# Fitting a Minibinder to the Strands of a CARDB Domain

A site built mostly from β-strands poses a mixed chemical problem. A partner must satisfy exposed backbone groups, cover aromatic and aliphatic side chains, and accommodate the acidic and basic residues around them. Here the target is a CARDB domain-containing protein from Terriglobia, possibly a single domain of it, and the binder is a 69-residue miniprotein.

Target sequence: MNRRRAALLLIAPFSSLAQQQRKQPGLLVEVVEARSERTQGKIVLDGVIRNVGTRSLSKLILLFDLLDADRKTISRRRGSIDQARFEPGDESEFHFFVADHARAVECSIHAEHAGGNEVDVLKPGPYPIN

Starting binder: QSFSFERRLFRRTFRATIRQETPNRYLLRFEDDDGRTYSANVYAENFDSPSDYRLLFLYFLRRYRRRRQ

Structure prediction before any mutation:
Amino acid sequence: MNRRRAALLLIAPFSSLAQQQRKQPGLLVEVVEARSERTQGKIVLDGVIRNVGTRSLSKLILLFDLLDADRKTISRRRGSIDQARFEPGDESEFHFFVADHARAVECSIHAEHAGGNEVDVLKPGPYPIN
Amino acid sequence: QSFSFERRLFRRTFRATIRQETPNRYLLRFEDDDGRTYSANVYAENFDSPSDYRLLFLYFLRRYRRRRQ
Repeated sequence: MNRRRAALLLIAPFSSLAQQQRKQPGLLVEVVEARSERTQGKIVLDGVIRNVGTRSLSKLILLFDLLDADRKTISRRRGSIDQARFEPGDESEFHFFVADHARAVECSIHAEHAGGNEVDVLKPGPYPIN
Repeated sequence: QSFSFERRLFRRTFRATIRQETPNRYLLRFEDDDGRTYSANVYAENFDSPSDYRLLFLYFLRRYRRRRQ
């Protein structure tokens, strides 16, 4: 290894700044609780999402995906949370009641915030539809 | 469009109003005798009949009761 790679803290685009950015997950939410079931012609997903990153999120949008047995997306639905600003440590409930799809067996959750920027999701699923 | 529901359970009365805010978004406001309130945004498809709104009420009534256990 040459001396520049051994230092790894020099200005090169992937060395010093990239290492610091990897240690500070700014845009990260966690699915703290999720339950999905079929009831009376609907597929329901309820749960709690938490900001576990270091940055405030504005206009968080949750994306609810229904998945078939091959984990292919059947449909996607969007819902915002109540808070205009979602601070680190904040939690919000989410509730989706969508039309039943016979092929749907699981679901998953993704997230975006203002401007359509992707937000990383911990424990995004897949969750079984009970 | 808006529907209101009321159910008495175990010496308490639970009330809810469910209002459609957009074609796909419903605001549920739930209240008990103690003055405690609960609000939820529900993203739902094909809610066309009073029975769909009753489904939401009964579903959330069950969960509200469990959380207070």

All structures and outcomes are computed, with each effect judged by comparing predicted interfaces rather than by experiment.

In the starting model, the binder's fourth strand pairs with the target backbone at His95 and Phe97. The following loop reaches target Lys42 and Arg77, and a helix lies across Phe97 toward the acidic Glu37 and Asp46. Each step alters the current lead, the best design so far.

## The surface around His95 and Phe97

In step 1, Val42Gln underperforms the starting design in silico by a wide margin. The binder's valine, on the pairing strand, rests against target His95 and Phe97; with glutamine, the model finds no reliable docking. A longer, polar side chain probably fits poorly against these rings.

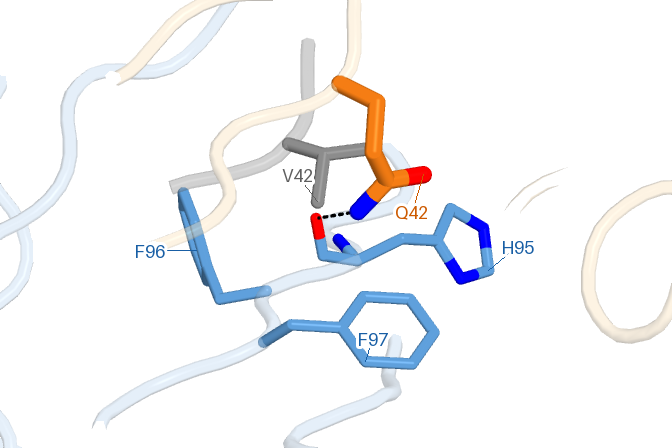
Val42Gln beside target His95, Phe96 and Phe97, with the old side chain in gray, the new one in orange and target residues in blue. The close-ups each come from a single predicted structure, whose polar contacts are dashed; the text goes by what most predictions agree on, which may be fewer bonds.

Step 2, Phe60Trp, is predicted to bind far more weakly. Binder Phe60 meets the same target rings from the helix, and the variant has no dependable placement. Tryptophan is also aromatic, so its size or shape is the likely difficulty.

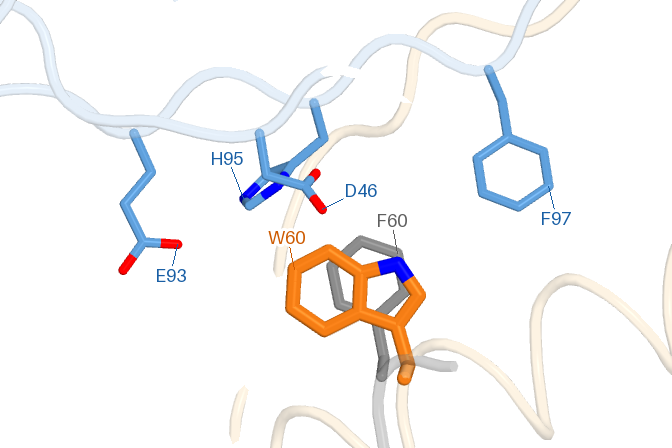
Phe60Trp with target Asp46, Glu93, His95 and Phe97.

Ala44Ile and Arg67Gln together underperform in silico in step 3. On the strand, isoleucine keeps alanine's contact with target Phe97 and adds target Lys42. On the helix, glutamine gives up arginine's marginal contact with target Glu93.

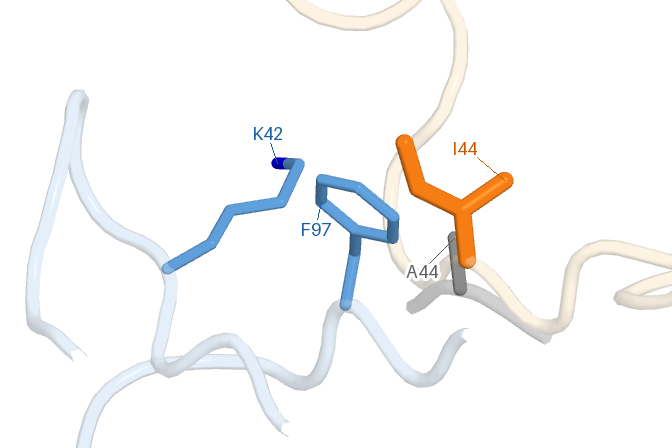
Ala44Ile with target Lys42 and Phe97.

Step 4 tests Ala44Ile alone, and predicted binding is essentially unchanged. Isoleucine again reaches target Lys42 and Phe97, while binder Tyr38 loses its hydrogen bond to target His95. The comparison points to Arg67Gln as the liability in step 3, perhaps because it removes a positive charge near Glu93. The current lead keeps its alanine.

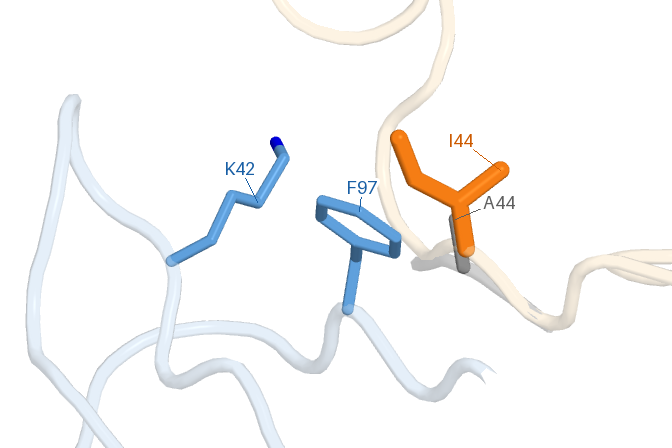
Ala44Ile with target Lys42 and Phe97.

Predicted binding is much weaker in step 5, which combines Asp52Glu and Phe60Ile. Both lie in the helix, where the aspartate only grazes target Lys42 and the phenylalanine covers His95 and Phe97. The variant cannot be docked with confidence. Losing the flat ring is a plausible cause, but the substitutions are not separated.

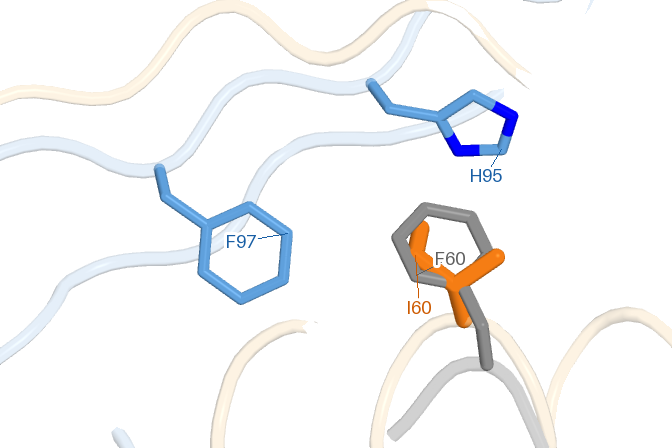
Phe60Ile with target His95 and Phe97.

## The pairing strand, its loop and the adjoining helix

Step 6 introduces Glu45Arg and Arg63Asn, and the variant underperforms severely in silico. In the current lead, loop residue Glu45 forms a salt bridge with target Arg77, and helix residue Arg63 pairs with target Glu37 and Asp46. One substitution sets like charges together and the other removes a complementary charge. Either could explain why no convincing complex emerges.

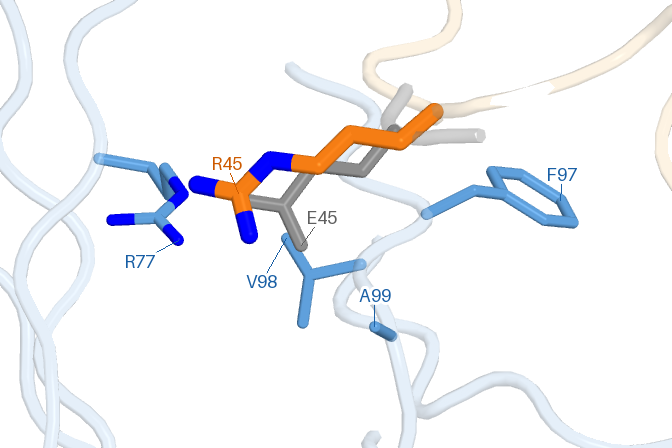
Glu45Arg, laid onto the earlier design's pose, with target Arg77, Phe97, Val98 and Ala99.

With Ala44Leu and Leu56Asn, step 7 is predicted to bind much more weakly. Both original side chains touch target Phe97, and the variant's position is uncertain. Since position 44 tolerates isoleucine, suspicion falls on placing polar asparagine against the ring, though leucine may fit differently from isoleucine.

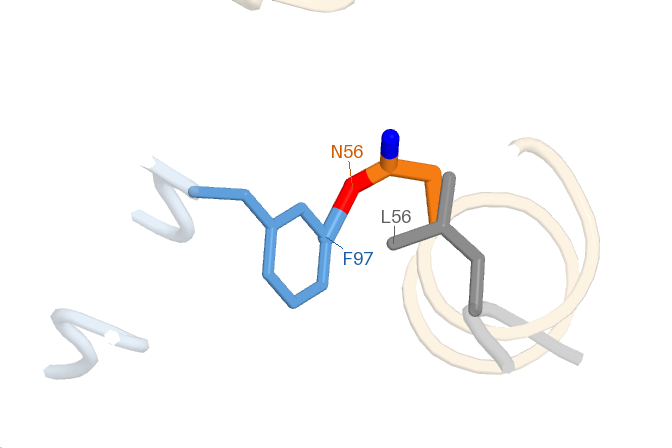
Leu56Asn with target Phe97.

Tyr43Lys, in step 8, greatly underperforms in silico. The binder's tyrosine lies against target Gly79, Ser80 and Phe96 and hydrogen-bonds to Ser80, while its backbone pairs with His95 and Phe97. The lysine variant yields no trustworthy arrangement. It probably suffers from losing the broad ring and from bringing positive charge near target Arg77.

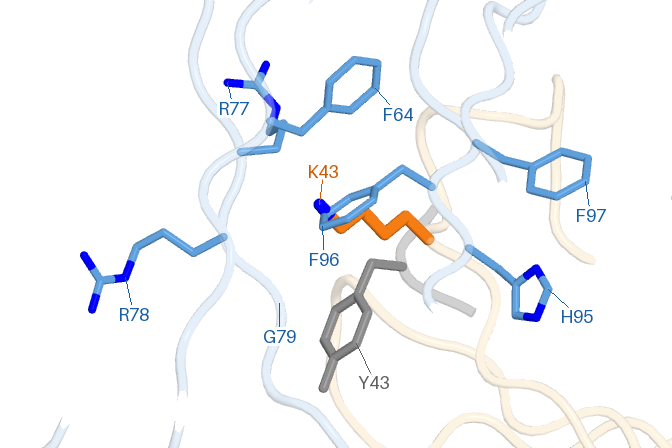
Tyr43Lys, laid onto the earlier design's pose, with target Arg77, Gly79, His95, Phe96 and Phe97.

Step 9 pairs Ala44Asn with Phe60Lys and is predicted to bind far more weakly. The binder shifts on the target: Asn44 makes no lasting contact, and Lys60 forms salt bridges with target Asp82 and Glu93 and a hydrogen bond with His95. Neither retains contact with target Phe97. The new polar interactions appear to be poor compensation for that nonpolar packing.

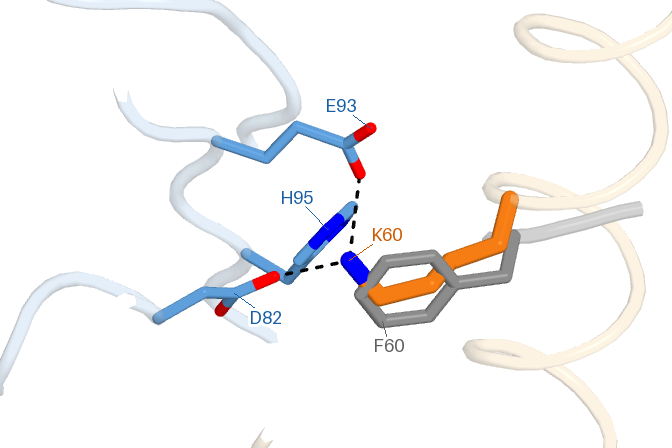
Phe60Lys with target Asp82, Glu93 and His95, the old binder laid onto the new pose.

In step 10, Tyr43Phe with Glu45Arg underperforms heavily in silico. Phenylalanine lacks the hydroxyl that tyrosine offers target Ser80, and arginine again replaces the acidic partner of target Arg77. No reliable complex is found. The charge reversal shared with step 6 is suspect, although it is never tested alone.

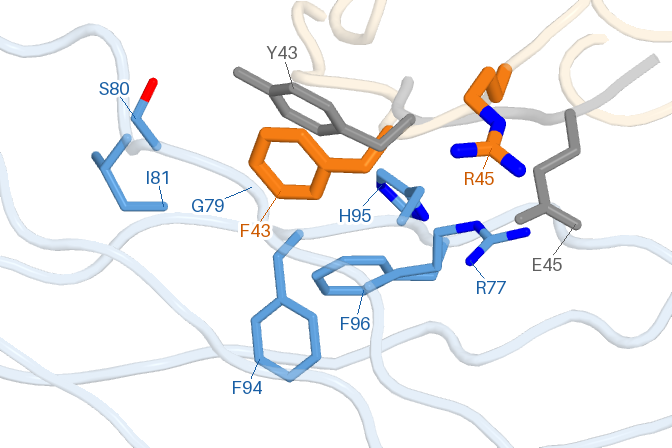
Tyr43Phe and Glu45Arg with target Arg77, Gly79, Ser80, His95 and Phe96.

Step 11, Asn41Arg with Leu56Met, is predicted to bind more tightly, and both substitutions enter the current lead. On the strand, asparagine's hydrogen bond to target Asp82 becomes a salt bridge, with arginine also lying against that residue. On the helix, methionine preserves leucine's nonpolar contact with target Phe97. The charge pair is an attractive explanation, but methionine's flexible fit may contribute too.

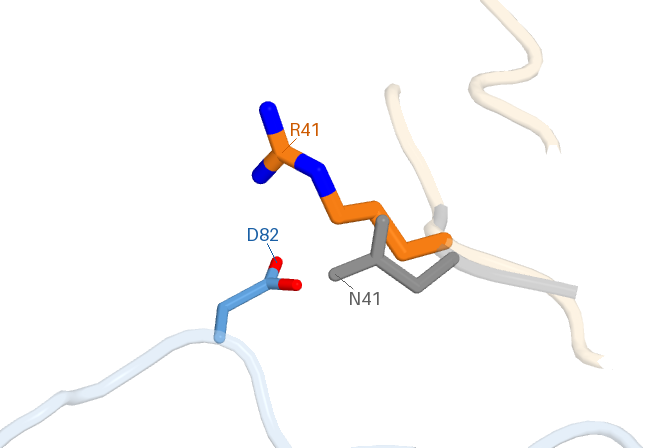
Asn41Arg with target Asp82.

## The aromatic core and its charged rim

Phe47Tyr and Phe60Pro, in step 12, fall far below the current lead in predicted binding. Loop residue Phe47 normally contacts target Lys42 and Phe97, but this variant has no well-defined docking. Proline removes the ring at position 60 and probably disturbs the helix, so the effect of the added hydroxyl at 47 cannot be judged.

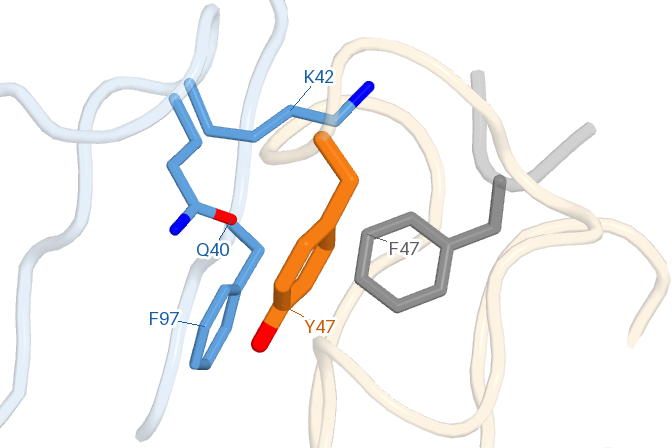
Phe47Tyr, laid onto the earlier design's pose, with target Gln40, Lys42 and Phe97.

Step 13 combines the helix substitutions Tyr59Met and Arg67Asn and underperforms badly in silico. Methionine still touches target Glu37, Val44 and Phe97 but loses tyrosine's packing and hydrogen bond with Asp46. Asparagine abandons the salt bridge that Arg67 makes with target Glu93 in the current lead. Either the missing ring or the missing charge could be responsible.

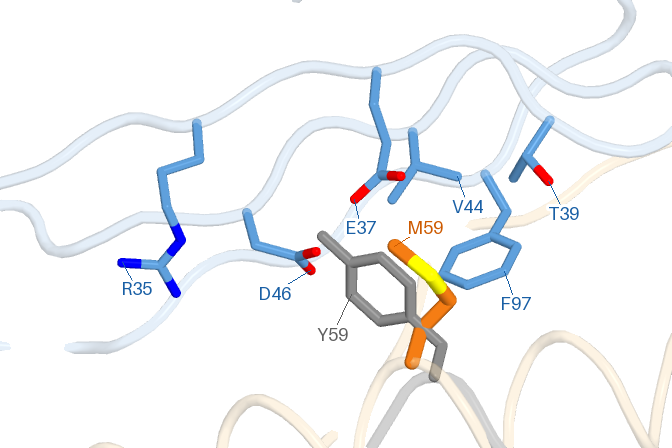
Tyr59Met with target Glu37, Val44, Asp46 and Phe97.

Val42Ala outperforms the current lead in silico in step 14 and is carried forward. Alanine retains valine's contacts with target His95 and Phe97. Nearby, binder Ala44 gains contact with Phe97 and Tyr43 hydrogen-bonds to target Arg77, although Tyr38 loses its hold on target Glu93 and His95. Together with step 1, this suggests a tight space where a small nonpolar side chain lets the strand settle.

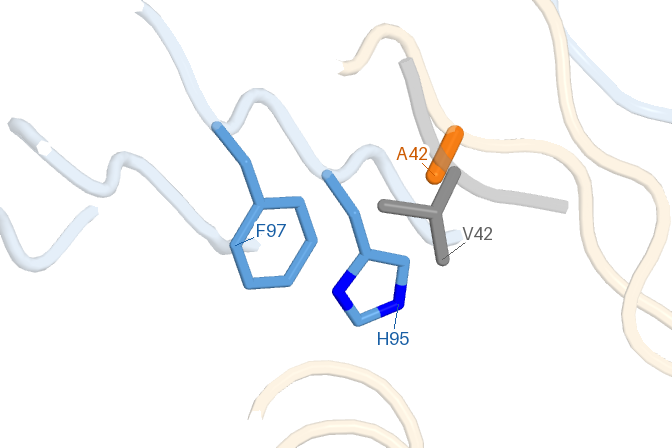
Val42Ala with target His95 and Phe97.

Step 15, Tyr59Phe, performs on a par with the current lead in silico and is not retained. The ring still covers target Glu37, Val44 and Phe97, exchanging contact with Asp46 for Thr39. The hydrogen bond to Glu37 disappears, so the hydroxyl seems dispensable.

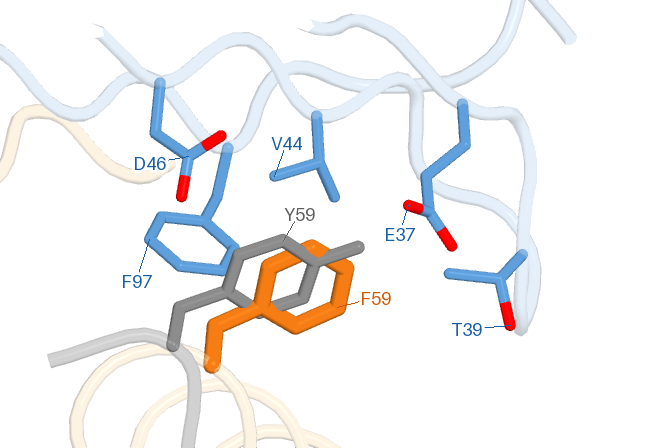
Tyr59Phe with target Glu37, Thr39, Val44, Asp46 and Phe97.

For Asp52Tyr with Arg67Tyr, step 16 gives much weaker predicted binding. In the current lead, these helix residues form salt bridges with target Lys42 and Glu93, respectively. Tyr52 merely leans on the lysine, and Tyr67 has no persistent partner. Aromatic bulk appears to be a poor replacement for complementary charge at one or both positions.

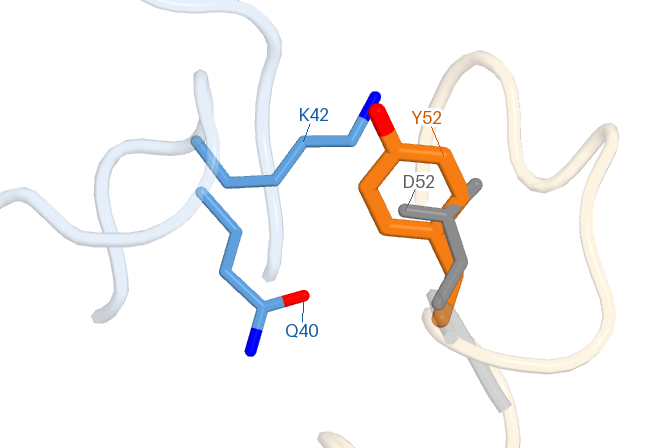
Asp52Tyr with target Gln40 and Lys42.

Step 17, Tyr43Ala with Arg62Met, is also predicted to bind far more weakly. Alanine preserves the backbone pairing and contact with target Phe96 but no longer reaches Arg77 or Val98. On the helix, methionine forfeits salt bridges to target Glu37 and Asp46, while also removing a like charge near target Arg35. Strand pairing evidently cannot make up for the combined side-chain losses.

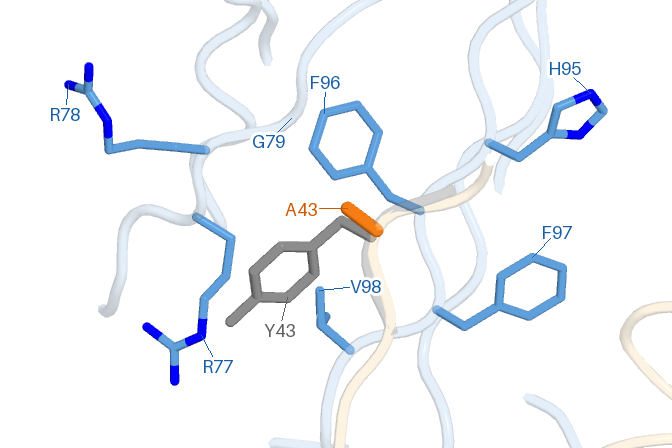
Tyr43Ala with target Arg77, His95, Phe96, Phe97 and Val98.

In step 18, Phe30Leu with Tyr59Phe outperforms in silico and becomes the current lead. Phe59 makes the same contacts as in step 15, and binder Tyr38 regains its hydrogen bond to target Glu93. Because Tyr59Phe alone is neutral, the gain seems to depend on Phe30Leu, alone or in combination. Neither side chain at position 30, on the binder's third strand, steadily touches the target, so direct contacts do not explain its role; altered packing within the binder is one possibility.

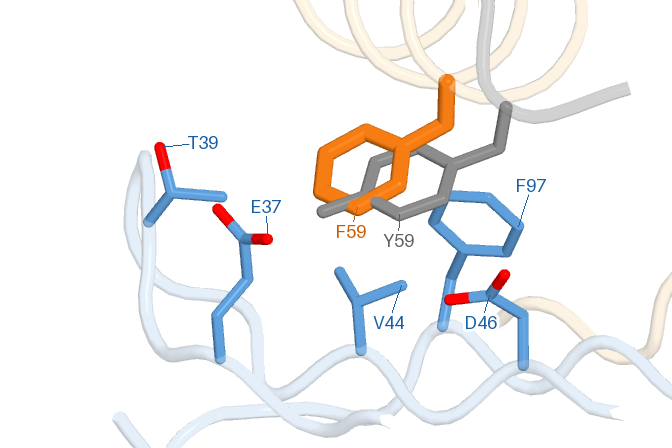
Tyr59Phe with target Glu37, Thr39, Val44, Asp46 and Phe97.

Phe47Trp, in step 19, is predicted to bind more weakly and is set aside. Tryptophan keeps the loop's contacts with target Lys42 and Phe97. However, binder Ala42 loses target His95, and Tyr43 moves from target Arg77 and Val98 toward Gly79 and Ser80. The larger ring may nudge the pairing strand out of its preferred position.

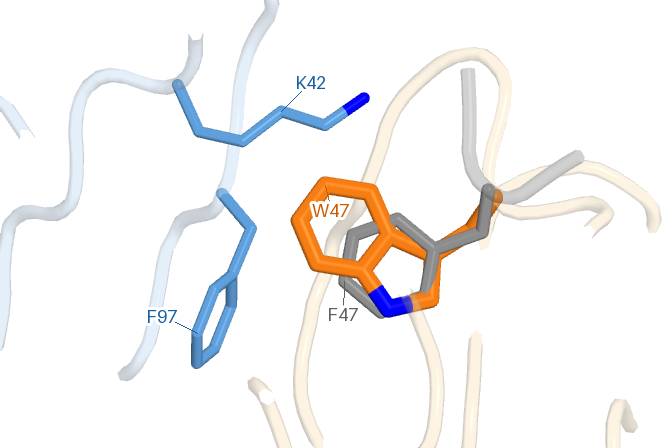
Phe47Trp with target Lys42 and Phe97.

## What the target asks of a binder

The best design comes from step 18 and carries Phe30Leu, Asn41Arg, Val42Ala, Leu56Met and Tyr59Phe. It outperforms the starting design by a wide margin in silico, and its interface is modelled with confidence.

Final binder: QSFSFERRLFRRTFRATIRQETPNRYLLRLEDDDGRTYSARAYAENFDSPSDYRLMFLFFLRRYRRRRQ

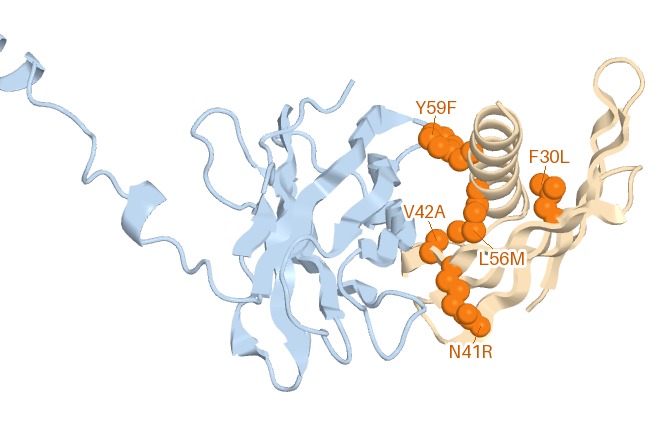
The final complex, with the target in pale blue, the binder in pale orange and side chains that differ from the start as orange spheres.

The predictions favor a strand paired with target His95 and Phe97, carrying a small nonpolar residue at binder position 42 and tyrosine at 43 to cover target Arg77, Phe96 and Val98. Binder Phe47, Leu55, Met56 and Phe59 enclose target Phe97, while Phe60 rests on His95. Position 59 accepts either tyrosine or phenylalanine, and leucine is favored at 30 alongside Phe59.

Around this core, the predictions favor complementary charge, though the evidence comes from paired substitutions. Binder Arg41 faces target Asp82, Glu45 faces Arg77, and Asp52 faces Lys42. Binder Arg62 and Arg63 serve the target's acidic patch of Glu33, Glu37, Asp46 and Glu93, and Arg67 also appears worth keeping.

The models argue against polar side chains on Phe97, tryptophan at 47 or 60, proline within the helix, positive charge at 43 or 45, and removal of the helix arginines.